A nanobody against a GyrI-like protein from Edaphocola

The target was a GyrI-like domain-containing protein from Edaphocola, possibly a single domain of the full protein. Its site consisted mainly of a strand running through E89, W90 and I91, whose sequence context is given below.

Target sequence: MEPQVVMLEPIRIGGYSTQTSYLVNTLAQLWGRFMPQRKQIQLPADDNLYSVAVYPEDFFEGMQPGKLFERRAAVCMNEATVLLPDMEEWIIPGGLYAVFRHVGAHTDMRTIDYIFREWLPQNGFYALDARPHFEILGAKYKQGDPASEEDIYIPVRKK

Starting nanobody sequence: QVQLAESGGGLVQAGGSLRLSCAASGRNNSFQRMGWFRQAPGKERDFVAGIKIMSGTTYYADSVKGRFTITRDNYKNTLYLQMDSLKPEDTAVYYCKGSQLEEINGRVTTVWGQGTLVTVSS

The structures and outcomes described here are all model predictions, untested by experiment. Residues are numbered sequentially along each chain, not by an antibody scheme.

At the start, the binder's CDR3 lay along that strand, near the target's charged E70, R72 and E88. Binder R33, in CDR1, met target R12 and E79. Binder F47 and Y59 also touched E79, F37 rested on V82, and E44 and R45 met Q42. All replacements below were made in the binder.

Step 1. L101I, R107Y and V108K altered CDR3. L101 had touched target I91. R107 had formed salt bridges with target E70 and E88 and rested on W90, close to the like-charged R72. V108 had made a backbone hydrogen bond with target E89 and lain against E89, W90 and I91. In the prediction, the change seemed to hurt badly. The variant had no reliable placement on the target. Losing a positive charge beside E88, or putting one in a largely hydrophobic spot, could each have been responsible.

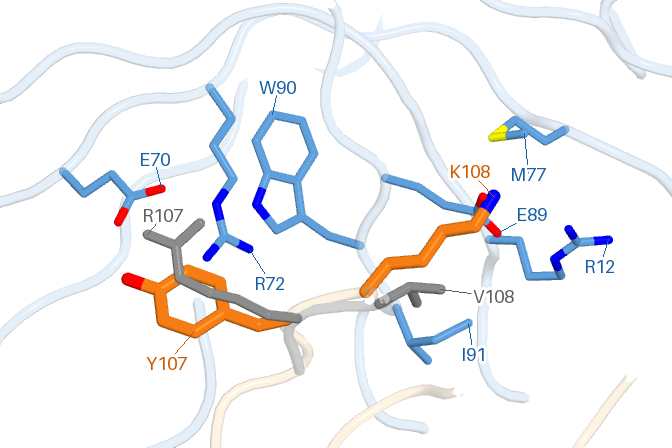
R107Y and V108K laid onto the earlier pose near target E70, R72, E89, W90 and I91, with old side chains gray, new ones orange and target residues blue. In every panel, a dashed line is a polar contact in that particular model; only those that persist from model to model count as bonds in the text.

Step 2. K97R and R107N were tried on the starting design. K97 had sat near the like-charged target R12, and R107 had paired with target E70 and E88. After these replacements, the binder was predicted to bind far more loosely, and no dependable complex emerged. Asparagine is short and neutral and cannot form salt bridges, a plausible cause, although the bulkier arginine at 97 may have contributed.

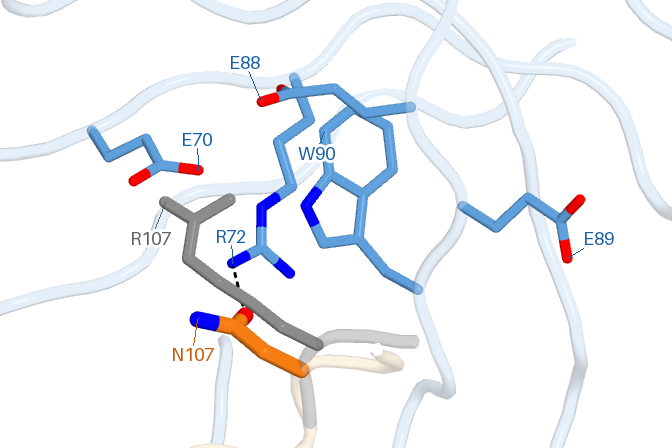
R107N with target E70, R72, E88, E89 and W90.

Step 3. R33Y, G106V and V108N came together. R33 had touched target R12 and formed a salt bridge with E79, while G106 and V108 had hydrogen-bonded, backbone to backbone, with target I91 and E89. The variant's modelled grip loosened sharply, and its position became uncertain. It had lost a charge, a flexible glycine and a hydrophobic side chain at once, so no single cause could be assigned.

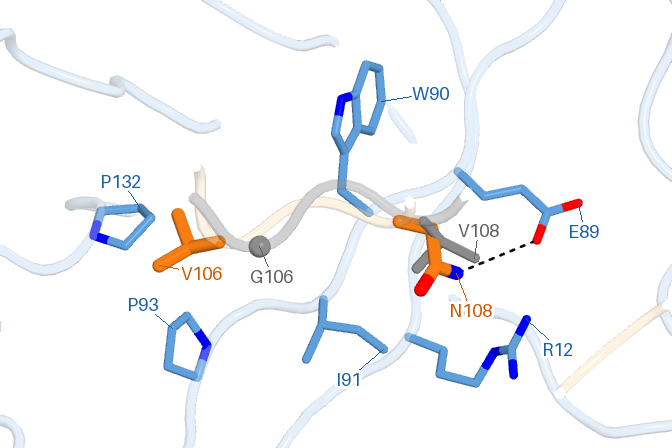
V108N and G106V with target E89, W90, I91, P93 and P132.

Step 4. F31L, L101E and R107K were combined. F31 had no lasting target contact, L101 had touched target I91, and R107 had lain among target E70, R72, E88 and W90. This form was predicted to grip the target more tightly, and it became the best design so far. L31 still made no steady contact, and E101 still touched I91. K107 kept the E88 salt bridge and the W90 contact, but no longer paired with E70 or sat close to R72. Less repulsion from R72 may have helped, though none of these replacements was tested alone.

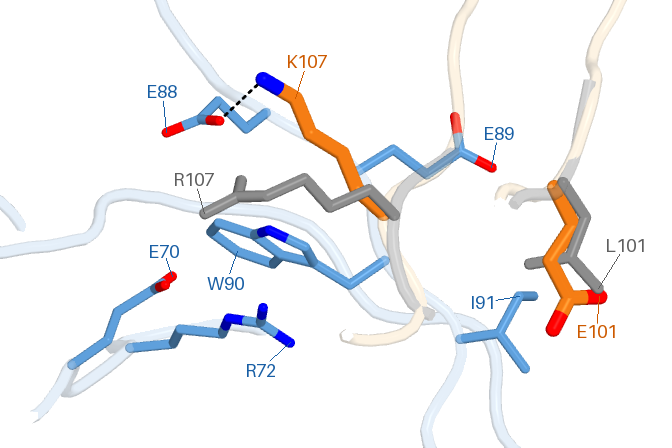
R107K and L101E with target R72, E88, W90 and I91.

Step 5. R33I replaced the arginine that lay against target R12 and paired with E79. Predicted affinity was much lower than that of the best design so far, with no trustworthy binding arrangement. Isoleucine removed the like charge beside R12 but also the salt bridge to E79, which suggested that the attraction was worth more than the repulsion cost.

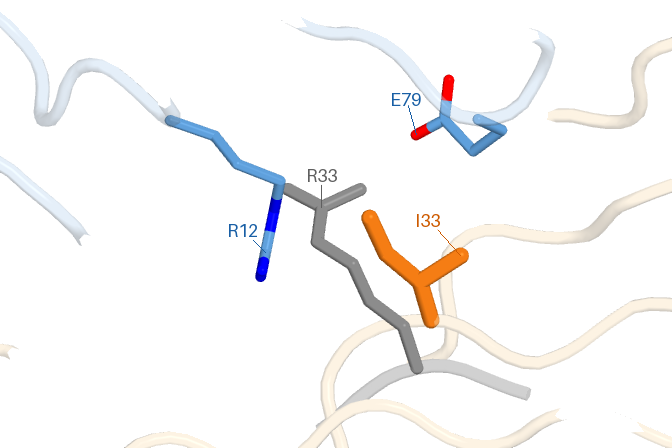
R33I with target R12 and E79.

Step 6. G106V added a side chain to the residue whose backbone bonded to target I91. Against the best design so far, computed binding was far weaker, and the binder found no settled position. Valine branches right beside the backbone, and may have crowded the target or disfavored the loop shape needed for that bond.

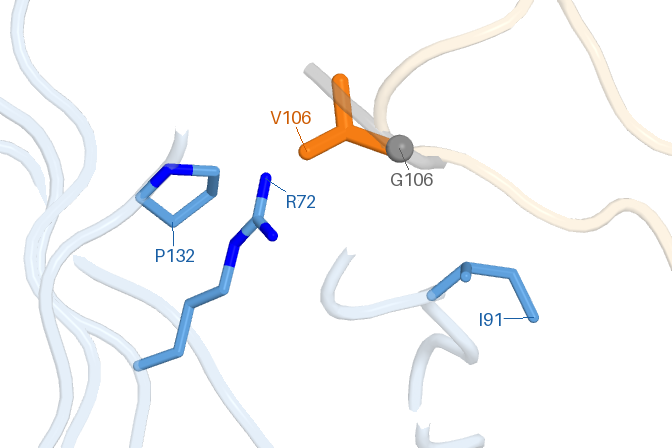
G106V with target R72, I91 and P132.

Step 7. R33K, G106I and K107G affected the residues that held target E79, the I91 backbone, and E88 with W90, respectively. The change seemed to hurt greatly in the model, leaving no credible complex. Isoleucine branches as valine does, and glycine at 107 has no side chain to offer E88 or W90. Whether lysine could serve at 33 therefore remained open.

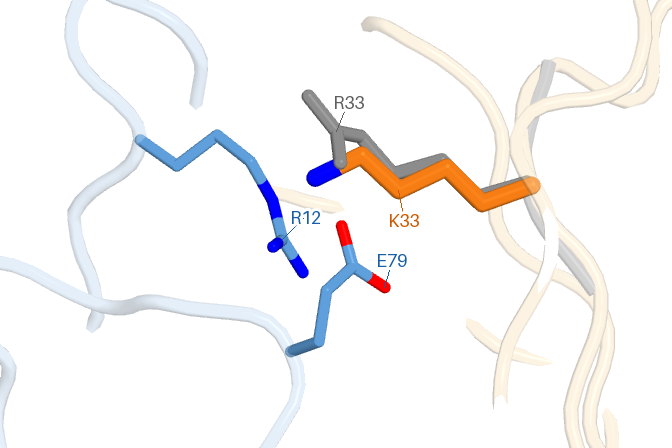
R33K laid onto the earlier pose beside target R12 and E79.

Step 8. G106N replaced the glycine that bonded to the backbone of target I91. After it, the binder was expected to bind tighter, and this became the best design so far. N106 kept the backbone bond and added a contact with target P93. Unlike valine, asparagine is unbranched next to the backbone and readily adopts many of the turn shapes that glycine does. It probably preserved the loop while covering more of the target.

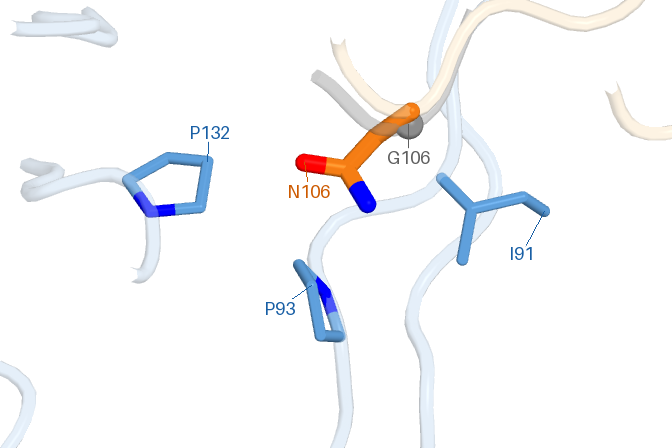
G106N with target I91, P93 and P132.

Step 9. M54A and T110V were paired. M54, in CDR2, had no lasting target contact, and T110 had hydrogen-bonded to target E89. The variant's predicted grip tightened, making it the best design so far. A54 made no steady contact either. V110 lay against E89 without the hydrogen bond, and binder K97 gained a salt bridge to E89. Removing the threonine hydroxyl may have freed that glutamate for a charged partner, though a contribution from M54A could not be excluded.

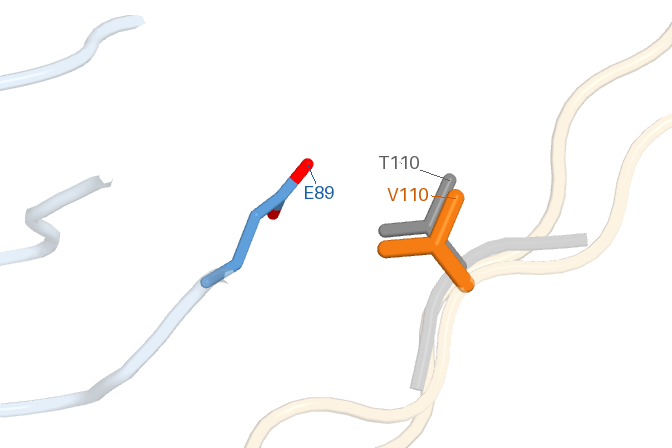
T110V with target E89.

Step 10. N106P, V108W and V110W all fell along the target strand. N106 had bonded to target I91 and by now touched both P93 and P132. V108 had lain against target E89, W90 and I91, and V110 against E89. This form was predicted to grip far less tightly and could not be placed with confidence. Proline lacks a backbone amide hydrogen and restricts the loop, and the tryptophans were probably too large for the spaces the valines had filled.

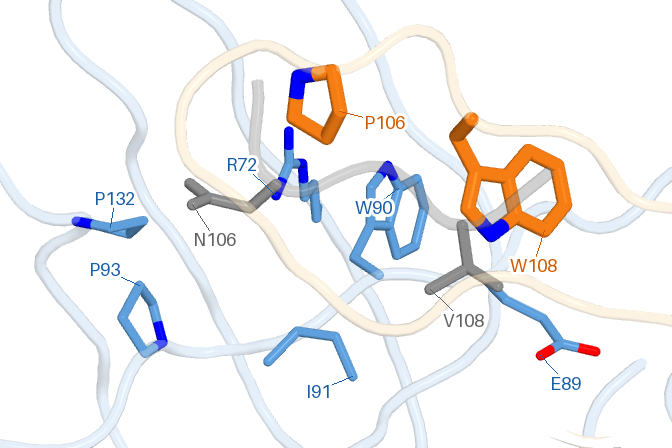
V108W and N106P laid onto the earlier pose near target E89, W90, I91, P93 and P132.

Step 11. V108L and V110Y replaced the valines on either side of position 109, both of which touched target E89. Computed affinity fell well below that of the best design so far, and no convincing pose remained. Both new residues were larger, so crowding was a reasonable explanation. Leucine also favors an extended strand less than valine does, but its effect could not be separated from that of the tyrosine.

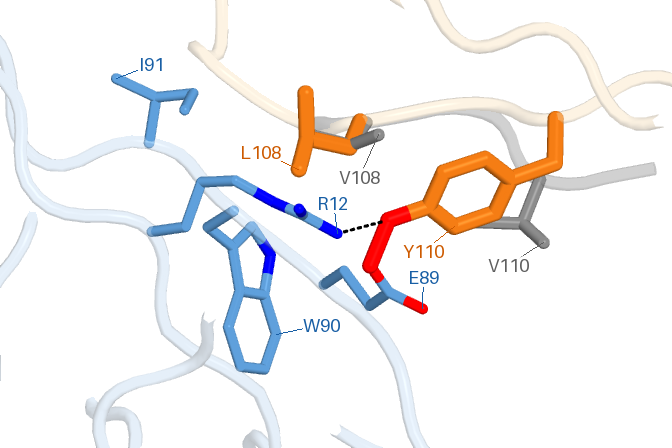
V108L and V110Y with target R12, E89, W90 and I91.

Step 12. E101L, N106G and K107R restored the starting residues at these positions. E101 had touched target I91, N106 had held I91, P93 and P132, and K107 had held E88 and W90. Compared with the best design so far, predicted binding was much weaker. The binder still docked: L101 touched I91, G106 kept its backbone bond, and R107 engaged E88 and W90. The loss of the proline contacts agreed with step 8, but the contacts alone did not clearly explain so large a drop.

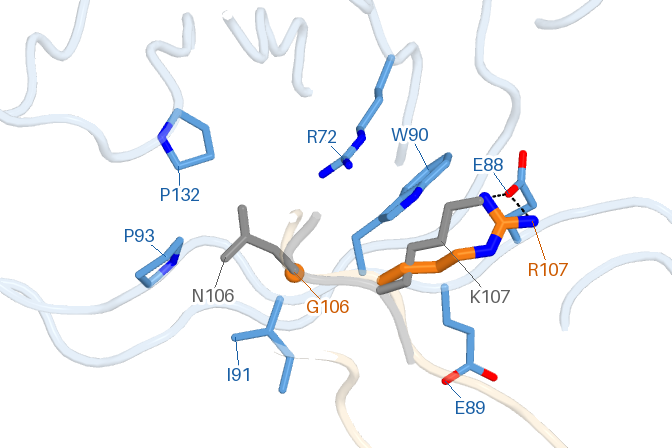
K107R and N106G with target E88, W90, I91, P93 and P132.

Step 13. Q32D changed a CDR1 residue with no lasting target contact. The change seemed to do essentially nothing to predicted binding and was not carried forward. D32 made no steady contact either, so its charge was presumably too far from the target to matter.

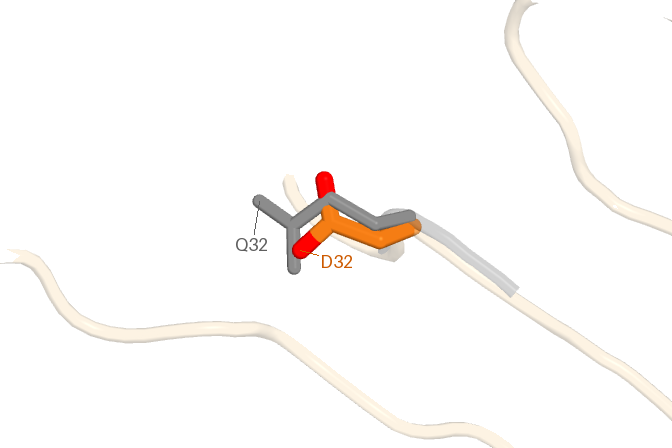
Q32D, with no target residue near enough to draw.

Step 14. K52F and K107Y introduced aromatic rings. K52, in CDR2, had only grazed target E79, while K107 had paired with target E88 and rested on W90. After these replacements, the binder was expected to bind far more loosely, with no reliable docking. As in steps 1, 2 and 7, position 107 had lost its positive charge, which pointed to the E88 salt bridge. Each of those variants carried other replacements too, so this remained an inference.

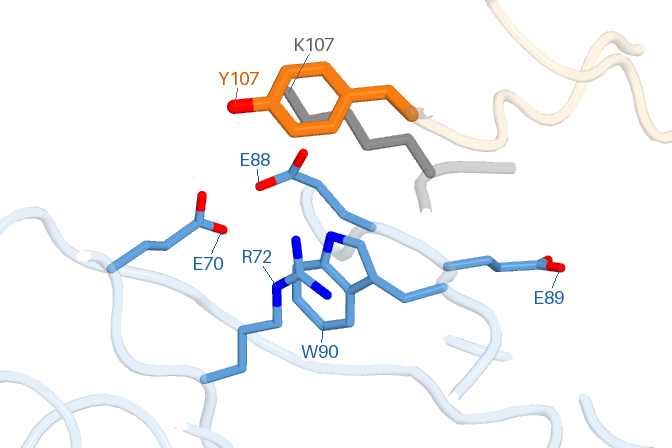
K107Y laid onto the earlier pose near target E70, R72, E88 and W90.

Step 15. N106Y and V108H replaced the residues whose backbones bonded to target I91 and E89. The variant's modelled grip loosened greatly, and its placement was unresolved. Tyrosine may have been too bulky beside target P93 and P132, and the polar histidine ring may have fitted poorly where valine had met W90 and I91.

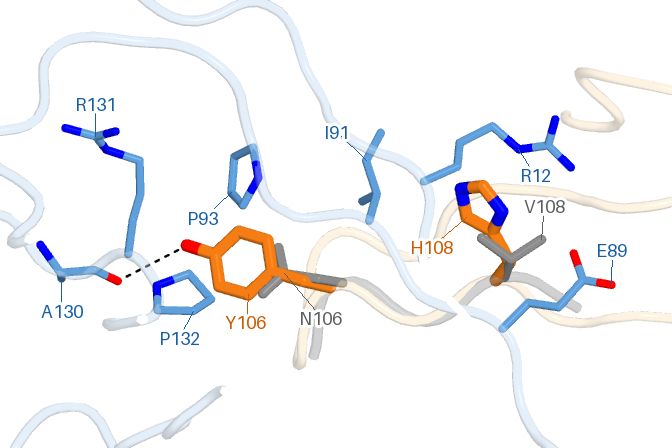
N106Y and V108H with target E89, I91, P93 and P132.

Step 16. N29T changed a CDR1 residue that had no persistent contact with the target. This form was predicted to grip about as tightly as the best design so far and was not kept. T29 also stayed clear of the interface, which probably explained the lack of effect.

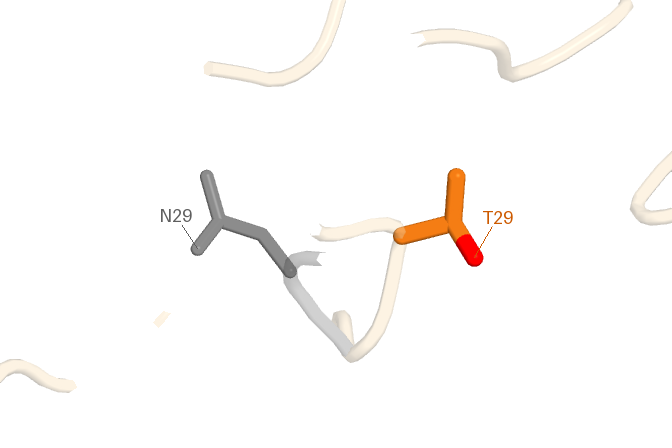
N29T, with no target residue near enough to draw.

The best design overall came from step 9 and carried F31L, M54A, L101E, G106N, R107K and T110V. It was predicted to bind far better than the starting nanobody, though its modelled interface was only moderately confident.

Final sequence: QVQLAESGGGLVQAGGSLRLSCAASGRNNSLQRMGWFRQAPGKERDFVAGIKIASGTTYYADSVKGRFTITRDNYKNTLYLQMDSLKPEDTAVYYCKGSQEEEINNKVTVVWGQGTLVTVSS

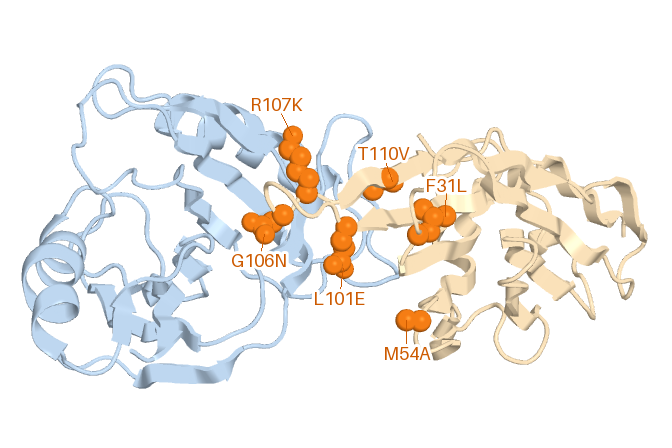
The final complex, with the target pale blue, the binder pale orange and side chains that differ from the start shown as orange spheres.

The predictions favored a CDR3 that paired its backbone with the target strand, through binder 106 to I91 and binder 108 to E89. Position 106 did best with asparagine, which reached target P93 and P132, while glycine was workable. Position 107 appeared to need a positive side chain for target E88 and W90, with lysine in the best design. Compact valines suited 108 and 110, alongside binder K97 pairing with target E89. Outside CDR3, the predictions favored keeping R33 for target E79. The framework contacts with target Q42, E79, A80 and V82 persisted but were never varied.

The clearest replacements to avoid, each tested alone, were isoleucine at 33 and valine at 106. With less certainty, because they came in combinations, the predictions also disfavored isoleucine, proline or tyrosine at 106, an uncharged residue at 107, larger or polar residues at 108, and aromatic rings at 110.